Biochemist: The target is a protein phosphatase from Sulfodiicoccus acidiphilus, possibly one domain of it: MHQESGVYWIIKGFLGGSGMPFSGDEIDHWRETGVRRVLVLPQEWELEEGWGDSKYYFSQLRERGLSYMWLPIPDGAPPTREQFEEAVKWIDSGRGNLVHCVGGRGRTGTVLAGYLIVRRGLNARRAVEVVRSKREGAVETLQQLQFLWSIEGEPWTT

The starting design is a 63-residue minibinder: QSPLDDPAEIAHLRRLVAEYARENPSPDARALLEIVLNPDLTFDQVWDRAKAVWKEMVRRAAQ

The two are predicted to dock like this:
Amino acid sequence: MHQESGVYWIIKGFLGGSGMPFSGDEIDHWRETGVRRVLVLPQEWELEEGWGDSKYYFSQLRERGLSYMWLPIPDGAPPTREQFEEAVKWIDSGRGNLVHCVGGRGRTGTVLAGYLIVRRGLNARRAVEVVRSKREGAVETLQQLQFLWSIEGEPWTT
Amino acid sequence: QSPLDDPAEIAHLRRLVAEYARENPSPDARALLEIVLNPDLTFDQVWDRAKAVWKEMVRRAAQ
């Protein structure tokens, strides 16, 4: 299994991250690991590059009984605040949540750290440390880090 | 955490700032570089000062 597609749990059984899977076998492994709900962060062209067709990729998730939400974020960018609100609502809605981008580090790490800030009471420094303890190199750009600073201490309604 | 964790965390923030500064040359980028390259600062000091530069950038953009 490639490091980038392996699941790392931030909160065991509830919230984790990974890179893009290379095949249906890796998606089967997600289910074996406890994944039930997938937050998909790559843009359409990245899914096409990895799987040929984004609709095909989503069909592979559906065929395995995984629910998903597609929330495309440009590589190197943070989510918008609106996108992050949607992500938090999605994650709050169930267990077995997997957030994934291509490498499992930048966009994925940002959403995971953001969740810890707004729902588990961590400041940005601690949230980033927690995610990096499970995925080295998580949060890959200064813009992603700045997003995490921007959500510290704010009331969050969902 | 042990004192050895600071070098790795500073190195990571240094890399983020260096990549930012290459794409966005500016006085703010230079200020960030001076902070992350200063050997006399602890990681806490580097983090807090870099965040302070960001807060000032946001304040100016809101004018």
């Amino acid at each position: 299994m490639h490091q980038e597609s392996g699941v790392y749990w931030i909160i065991k059984g509830f919230l984790g991250g990974s890179g893009m899977p290379f095949s249906g076998d890796e998606i089967d492994h997600w289910r074996e690991t406890g994944v039930r709900r997938v937050l998909v962060l790559p843009q359409e062209w990245e899914l096409e590059e990895g799987w040929g067709d984004s609709k095909y990729y989503f069909s592979q998730l559906r065929e395995r009984g995984l629910s998903y939400m597609w929330l495309p974020i440009p590589d190197g960018a943070p989510p918008t605040r609106e996108q992050f609100e949607e992500a938090v609502k999605w994650i709050d809605s169930g267990r077995g949540n997997l957030v994934h981008c291509v490498g499992g580090r930048g966009r994925t790490g940002t959403v995971l750290a953001g969740y810890l800030i707004v729902r588990r009471g961590l400041n940005a420094r601690r949230a980033v440390e927690v995610v990096r303890s499970k995925r080295e190199g998580a949060v890959e750009t200064l813009q992603q880090l700045q997003f995490l600073w921007s959500i510290e201490g704010e009331p969050w309604t969902t | 955490q042990s004192p050895l964790d600071d070098p790795a965390e500073i190195a990571h923030l240094r890399r983020l700032v260096a990549e930012y500064a290459r794409e966005n040359p500016s006085p703010d980028a230079r200020a960030l570089l001076e902070i992350v390259l200063n050997p006399d600062l602890t990681f806490d000091q580097v983090w807090d000062r870099a965040k302070a530069v960001w807060k000032e950038m946001v304040r100016r953009a809101a004018q």

Where do they meet?

Structural biologist: All structures and effects here are computed predictions, unconfirmed by experiment. The site is largely helical. On binder helix 1, H12 hydrogen-bonds to target R132, while L16 and Y20 rest against target L142. On helix 3, F43, W47 and W54 cover a stretch from target A124 to S150, and D44 and K51 form salt bridges with target R125 and E152, respectively.

Biochemist: What does the binder mutation W47M do?

Structural biologist: It is predicted to diminish binding sharply. The tryptophan spans target A124, R125, L145 and W149, whereas methionine reaches only W149. A thin, flexible chain probably cannot replace the broad ring, even with gains elsewhere, such as a salt bridge from binder E9 to target R125.

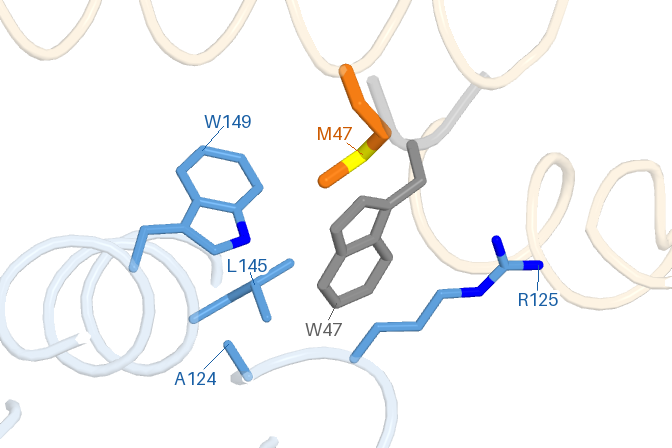
W47M beside target A124, R125, L145 and W149, with the old side chain gray, the new one orange and target residues blue. These views use one predicted model apiece and draw its polar contacts as dashes; only those that persist from model to model count as bonds in the text.

Biochemist: And E9Q with W54Y?

Structural biologist: The pair is predicted to boost binding, making this the best design so far. On helix 1, E9 has no stable partner, while Q9 grazes target E129. Y54 keeps the tryptophan's contacts with target Q146, W149 and S150. Removing a negative charge near E129 may help, but neither mutation can be credited alone.

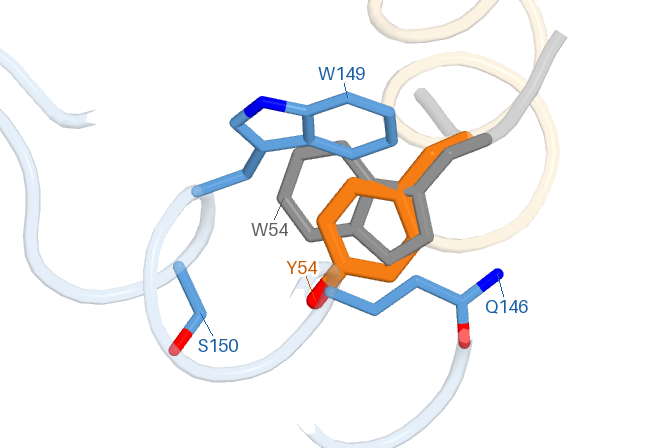
W54Y with target Q146, W149 and S150.

Biochemist: With those carried forward, what about F43Y?

Structural biologist: Predicted binding is about the same, so F43 stays. Either ring lies against target R125, suggesting the hydroxyl adds little. Elsewhere, binder Q9 takes over the hydrogen bond to target R132, and binder H12 turns to the target backbone.

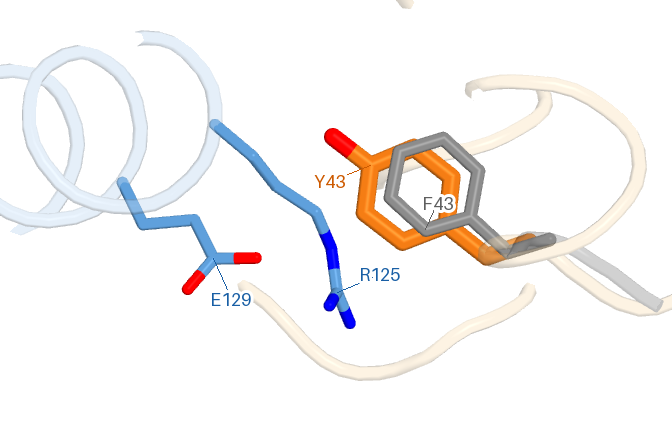
F43Y with target R125 and E129.

Biochemist: How do D44W and K51W fare together?

Structural biologist: They are predicted to diminish binding greatly. Neutral tryptophans cannot make the salt bridges to target R125 and E152, and their bulk may also interfere. The candidate has no reliable placement, so its contacts are unknown.

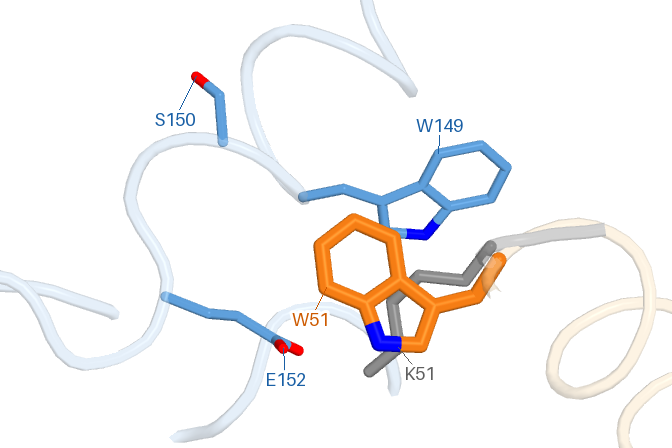
K51W with target W149, S150 and E152.

Biochemist: What does W47M do alongside Q9 and Y54?

Structural biologist: Again it is predicted to diminish binding severely, this time leaving the binder's position uncertain. That reinforces the inference that the patch between target A124 and W149 needs a large, flat side chain.

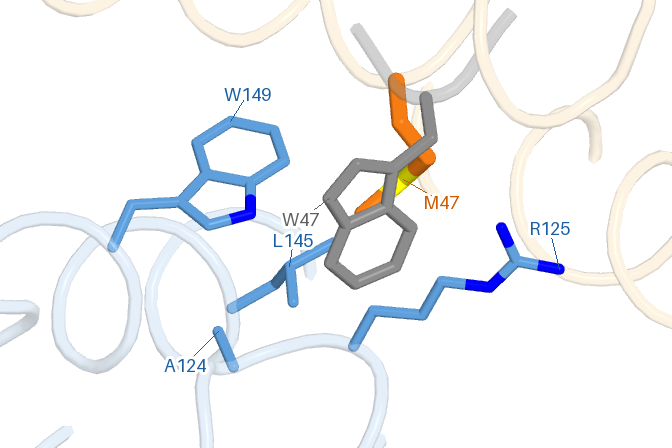
W47M with target A124, R125, L145 and W149.

Biochemist: And D44Y plus W47L?

Structural biologist: Binding is predicted to diminish steeply, and no dependable complex emerges. Tyrosine lacks the charge that pairs with target R125, and leucine offers less surface than tryptophan. Either loss could be responsible.

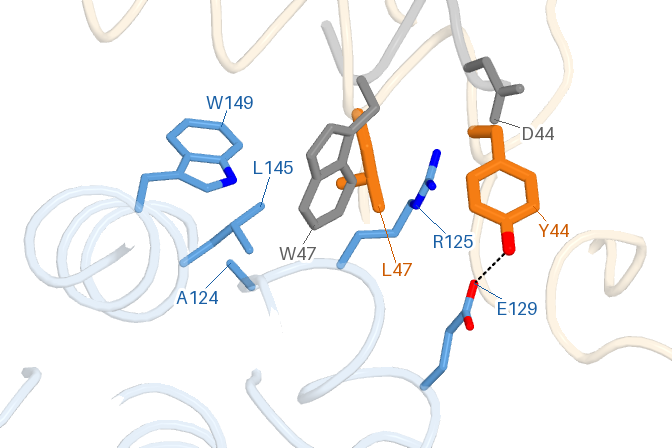
W47L and D44Y with target A124, R125, E129, L145 and W149.

Biochemist: What about S2T?

Structural biologist: It leaves predicted binding essentially unchanged and is not kept. Serine, in the binder's opening loop, only brushes target E129, and threonine finds no lasting contact, so little seems to be at stake.

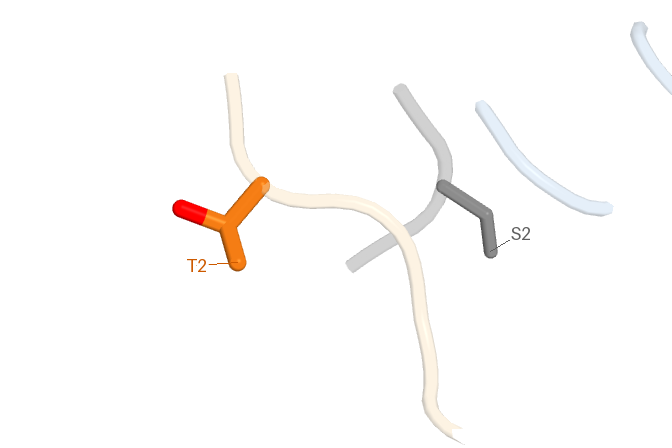
S2T, with the old binder laid onto the new pose and no target residue close enough to draw.

Biochemist: And L32V?

Structural biologist: This is predicted to diminish binding strongly, with no trustworthy placement. L32, on helix 2, scarcely reaches target L142, so the contacts don't explain it. Valine is shorter and less suited to helices, and might disturb the binder's own fold.

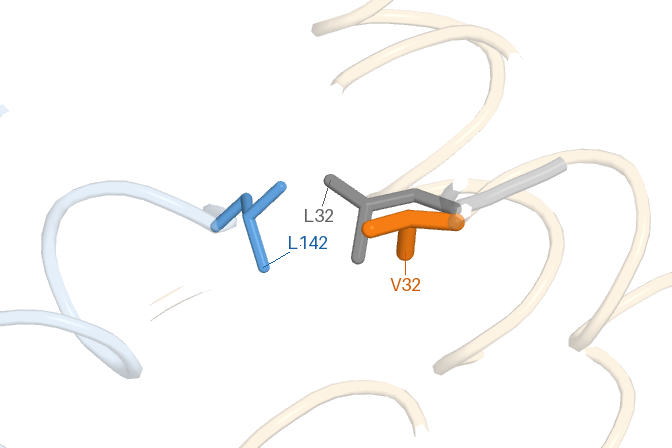
L32V with target L142.

Biochemist: What happens with Y20F and A50S?

Structural biologist: Together they are predicted to diminish binding. Phenylalanine meets target L142 as tyrosine does, and position 50 on helix 3 skims target W149 either way. The contacts offer no explanation, and the two effects cannot be separated.

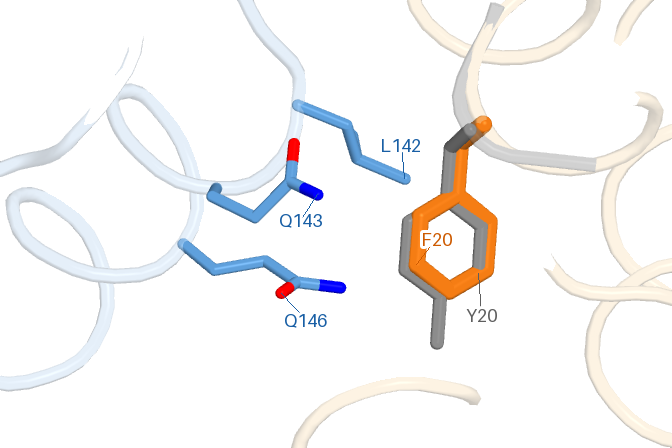
Y20F with target L142, Q143 and Q146.

Biochemist: And Y20L?

Structural biologist: Leucine is predicted to boost binding, and it joins Q9 and Y54 in the best design so far. It still sits against target L142, while binder S2 and L4 gain contacts with target E129, and binder P3 with target R132. Binder H12 loses target R132, and binder L16 loses target E140. A compact aliphatic chain may let the binder settle with its opening loop engaged.

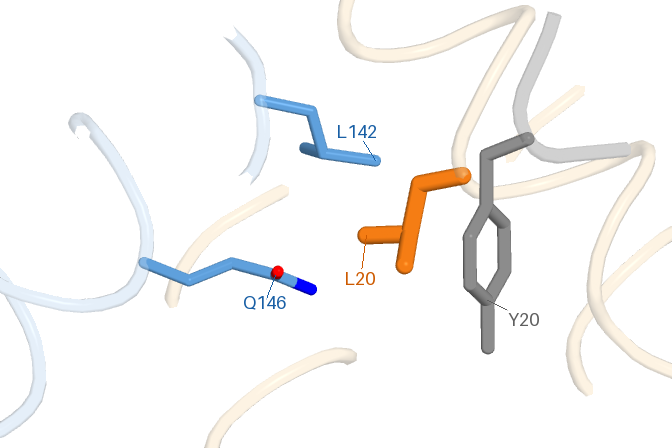
Y20L with target L142 and Q146, the old binder laid onto the new pose.

Biochemist: From there, what does L16I do?

Structural biologist: It is predicted to diminish binding drastically. L16 nestles against target T141 and L142, but the isoleucine candidate cannot be placed with confidence. The two residues are the same size, so branching next to the backbone probably spoils the fit or the helix.

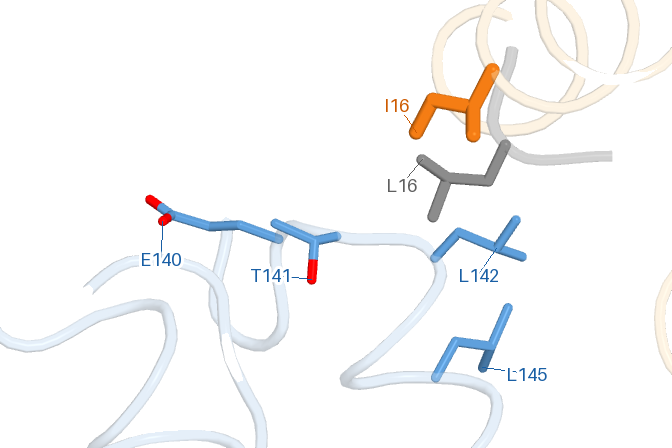
L16I laid onto the earlier design's pose, with target E140, T141, L142 and L145.

Biochemist: How about F43E?

Structural biologist: Predicted binding diminishes greatly, and the arrangement becomes unclear. Glutamate could in principle pair with target R125, but it removes the ring lying against that arginine and adds charge beside binder D44. This position seems to prefer an aromatic face.

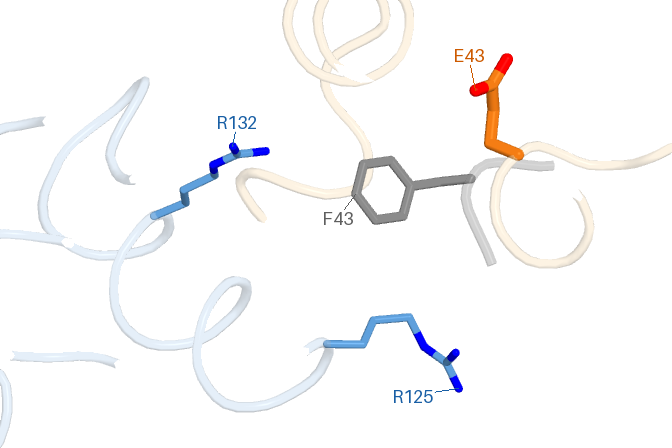
F43E laid onto the earlier design's pose, with target R125 and R132.

Biochemist: And Q9E with Y54F?

Structural biologist: That combination is predicted to diminish binding sharply, with no convincing bound structure. In the best design so far, Q9 hydrogen-bonds to target R132, and Y54 leans on target Q146 and W149. The restored charge, the missing hydroxyl or both could matter.

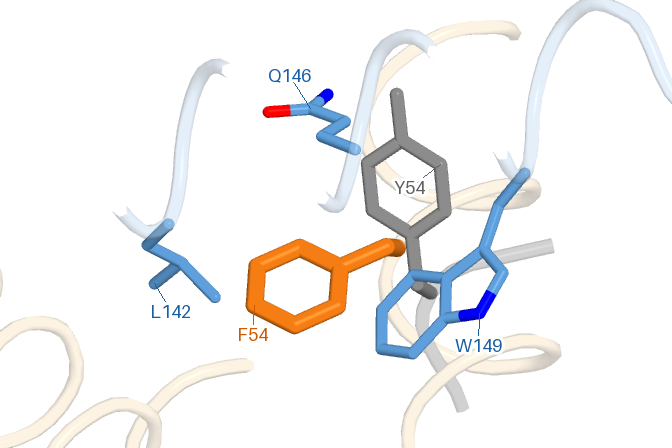
Y54F with target L142, Q146 and W149.

Biochemist: What about E19W?

Structural biologist: Binding is predicted to diminish severely. E19, on helix 1, lies against target L142, while tryptophan's contacts cannot be established. Its ring may be too bulky where binder L16 and L20 already gather.

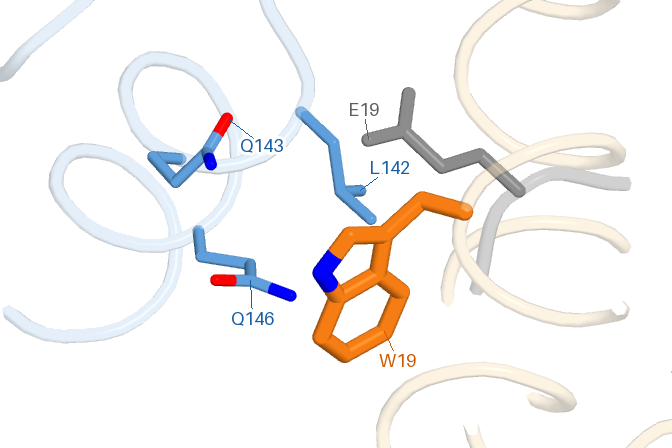
E19W with target L142, Q143 and Q146.

Biochemist: How does the candidate with E19Q and Y54S do?

Structural biologist: Its predicted binding is much diminished. The binder shifts, and Q19 leaves target L142 for glancing contact with target E140 and T141. S54 still meets target Q146 and W149, though serine offers far less surface. Binder P3 and Q9 lose target R132, which binder H12 regains. Either mutation might drive the shift.

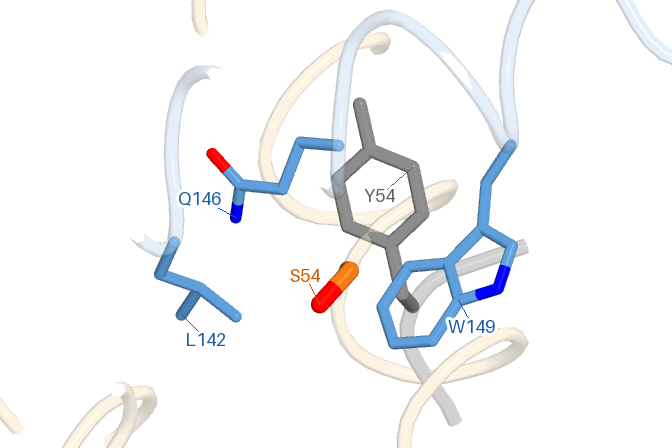
Y54S with target L142, Q146 and W149.

Biochemist: And E23Y with Y54I?

Structural biologist: These are predicted to diminish binding greatly, leaving the docking unresolved. E23, on helix 1, only just reaches target L142 and Q143. Losing the ring at binder position 54, against target W149, is a plausible cause, but the added tyrosine could contribute.

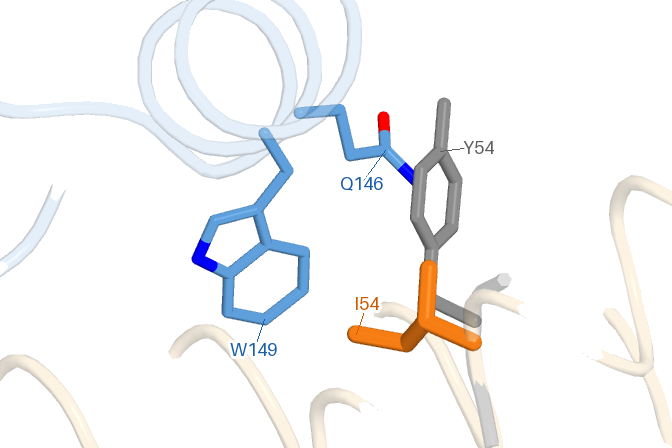
Y54I laid onto the earlier design's pose, with target Q146 and W149.

Biochemist: Which design is best overall?

Structural biologist: The one carrying E9Q, Y20L and W54Y, which together are predicted to boost binding greatly over the start, with a confidently modelled interface: QSPLDDPAQIAHLRRLVAELARENPSPDARALLEIVLNPDLTFDQVWDRAKAVYKEMVRRAAQ

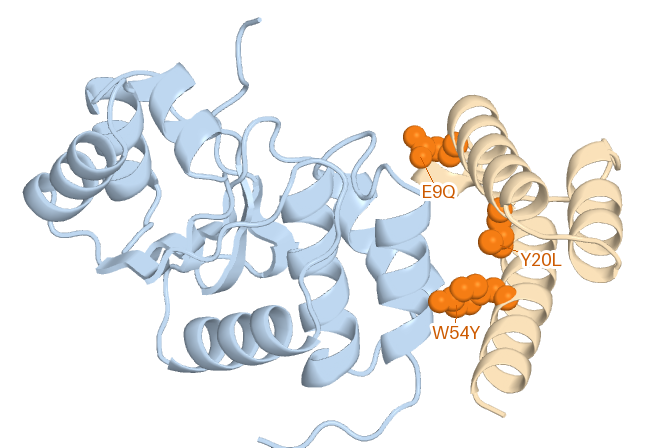
The final complex, with the target pale blue, the binder pale orange and side chains that differ from the start as orange spheres.

Biochemist: So what does this target want from a binder?

Structural biologist: The predictions favor aromatic side chains along binder helix 3: tryptophan at 47 across the patch from target A124 to W149, phenylalanine or tyrosine at 43 against target R125, and probably tyrosine at 54 by target Q146 and W149, although that position never changes alone. Complementary charges flank them, with binder D44 and D48 pairing with target R125, and binder K51 with target E152.

On helix 1, they favor leucines at 16 and 20 around target L142, with binder E19 alongside. Hydrogen bonds complete the modelled interface, including binder S2 to target E129, binder Q9 to target R132, and binder H12 to the backbone of target E140.

They argue against shrinking binder position 47, putting an acid at 43, placing tryptophan at 19, or trading both salt-bridging residues at 44 and 51 for bulky rings. Even conservative-looking swaps to beta-branched residues at 16 and 32 are predicted to be costly.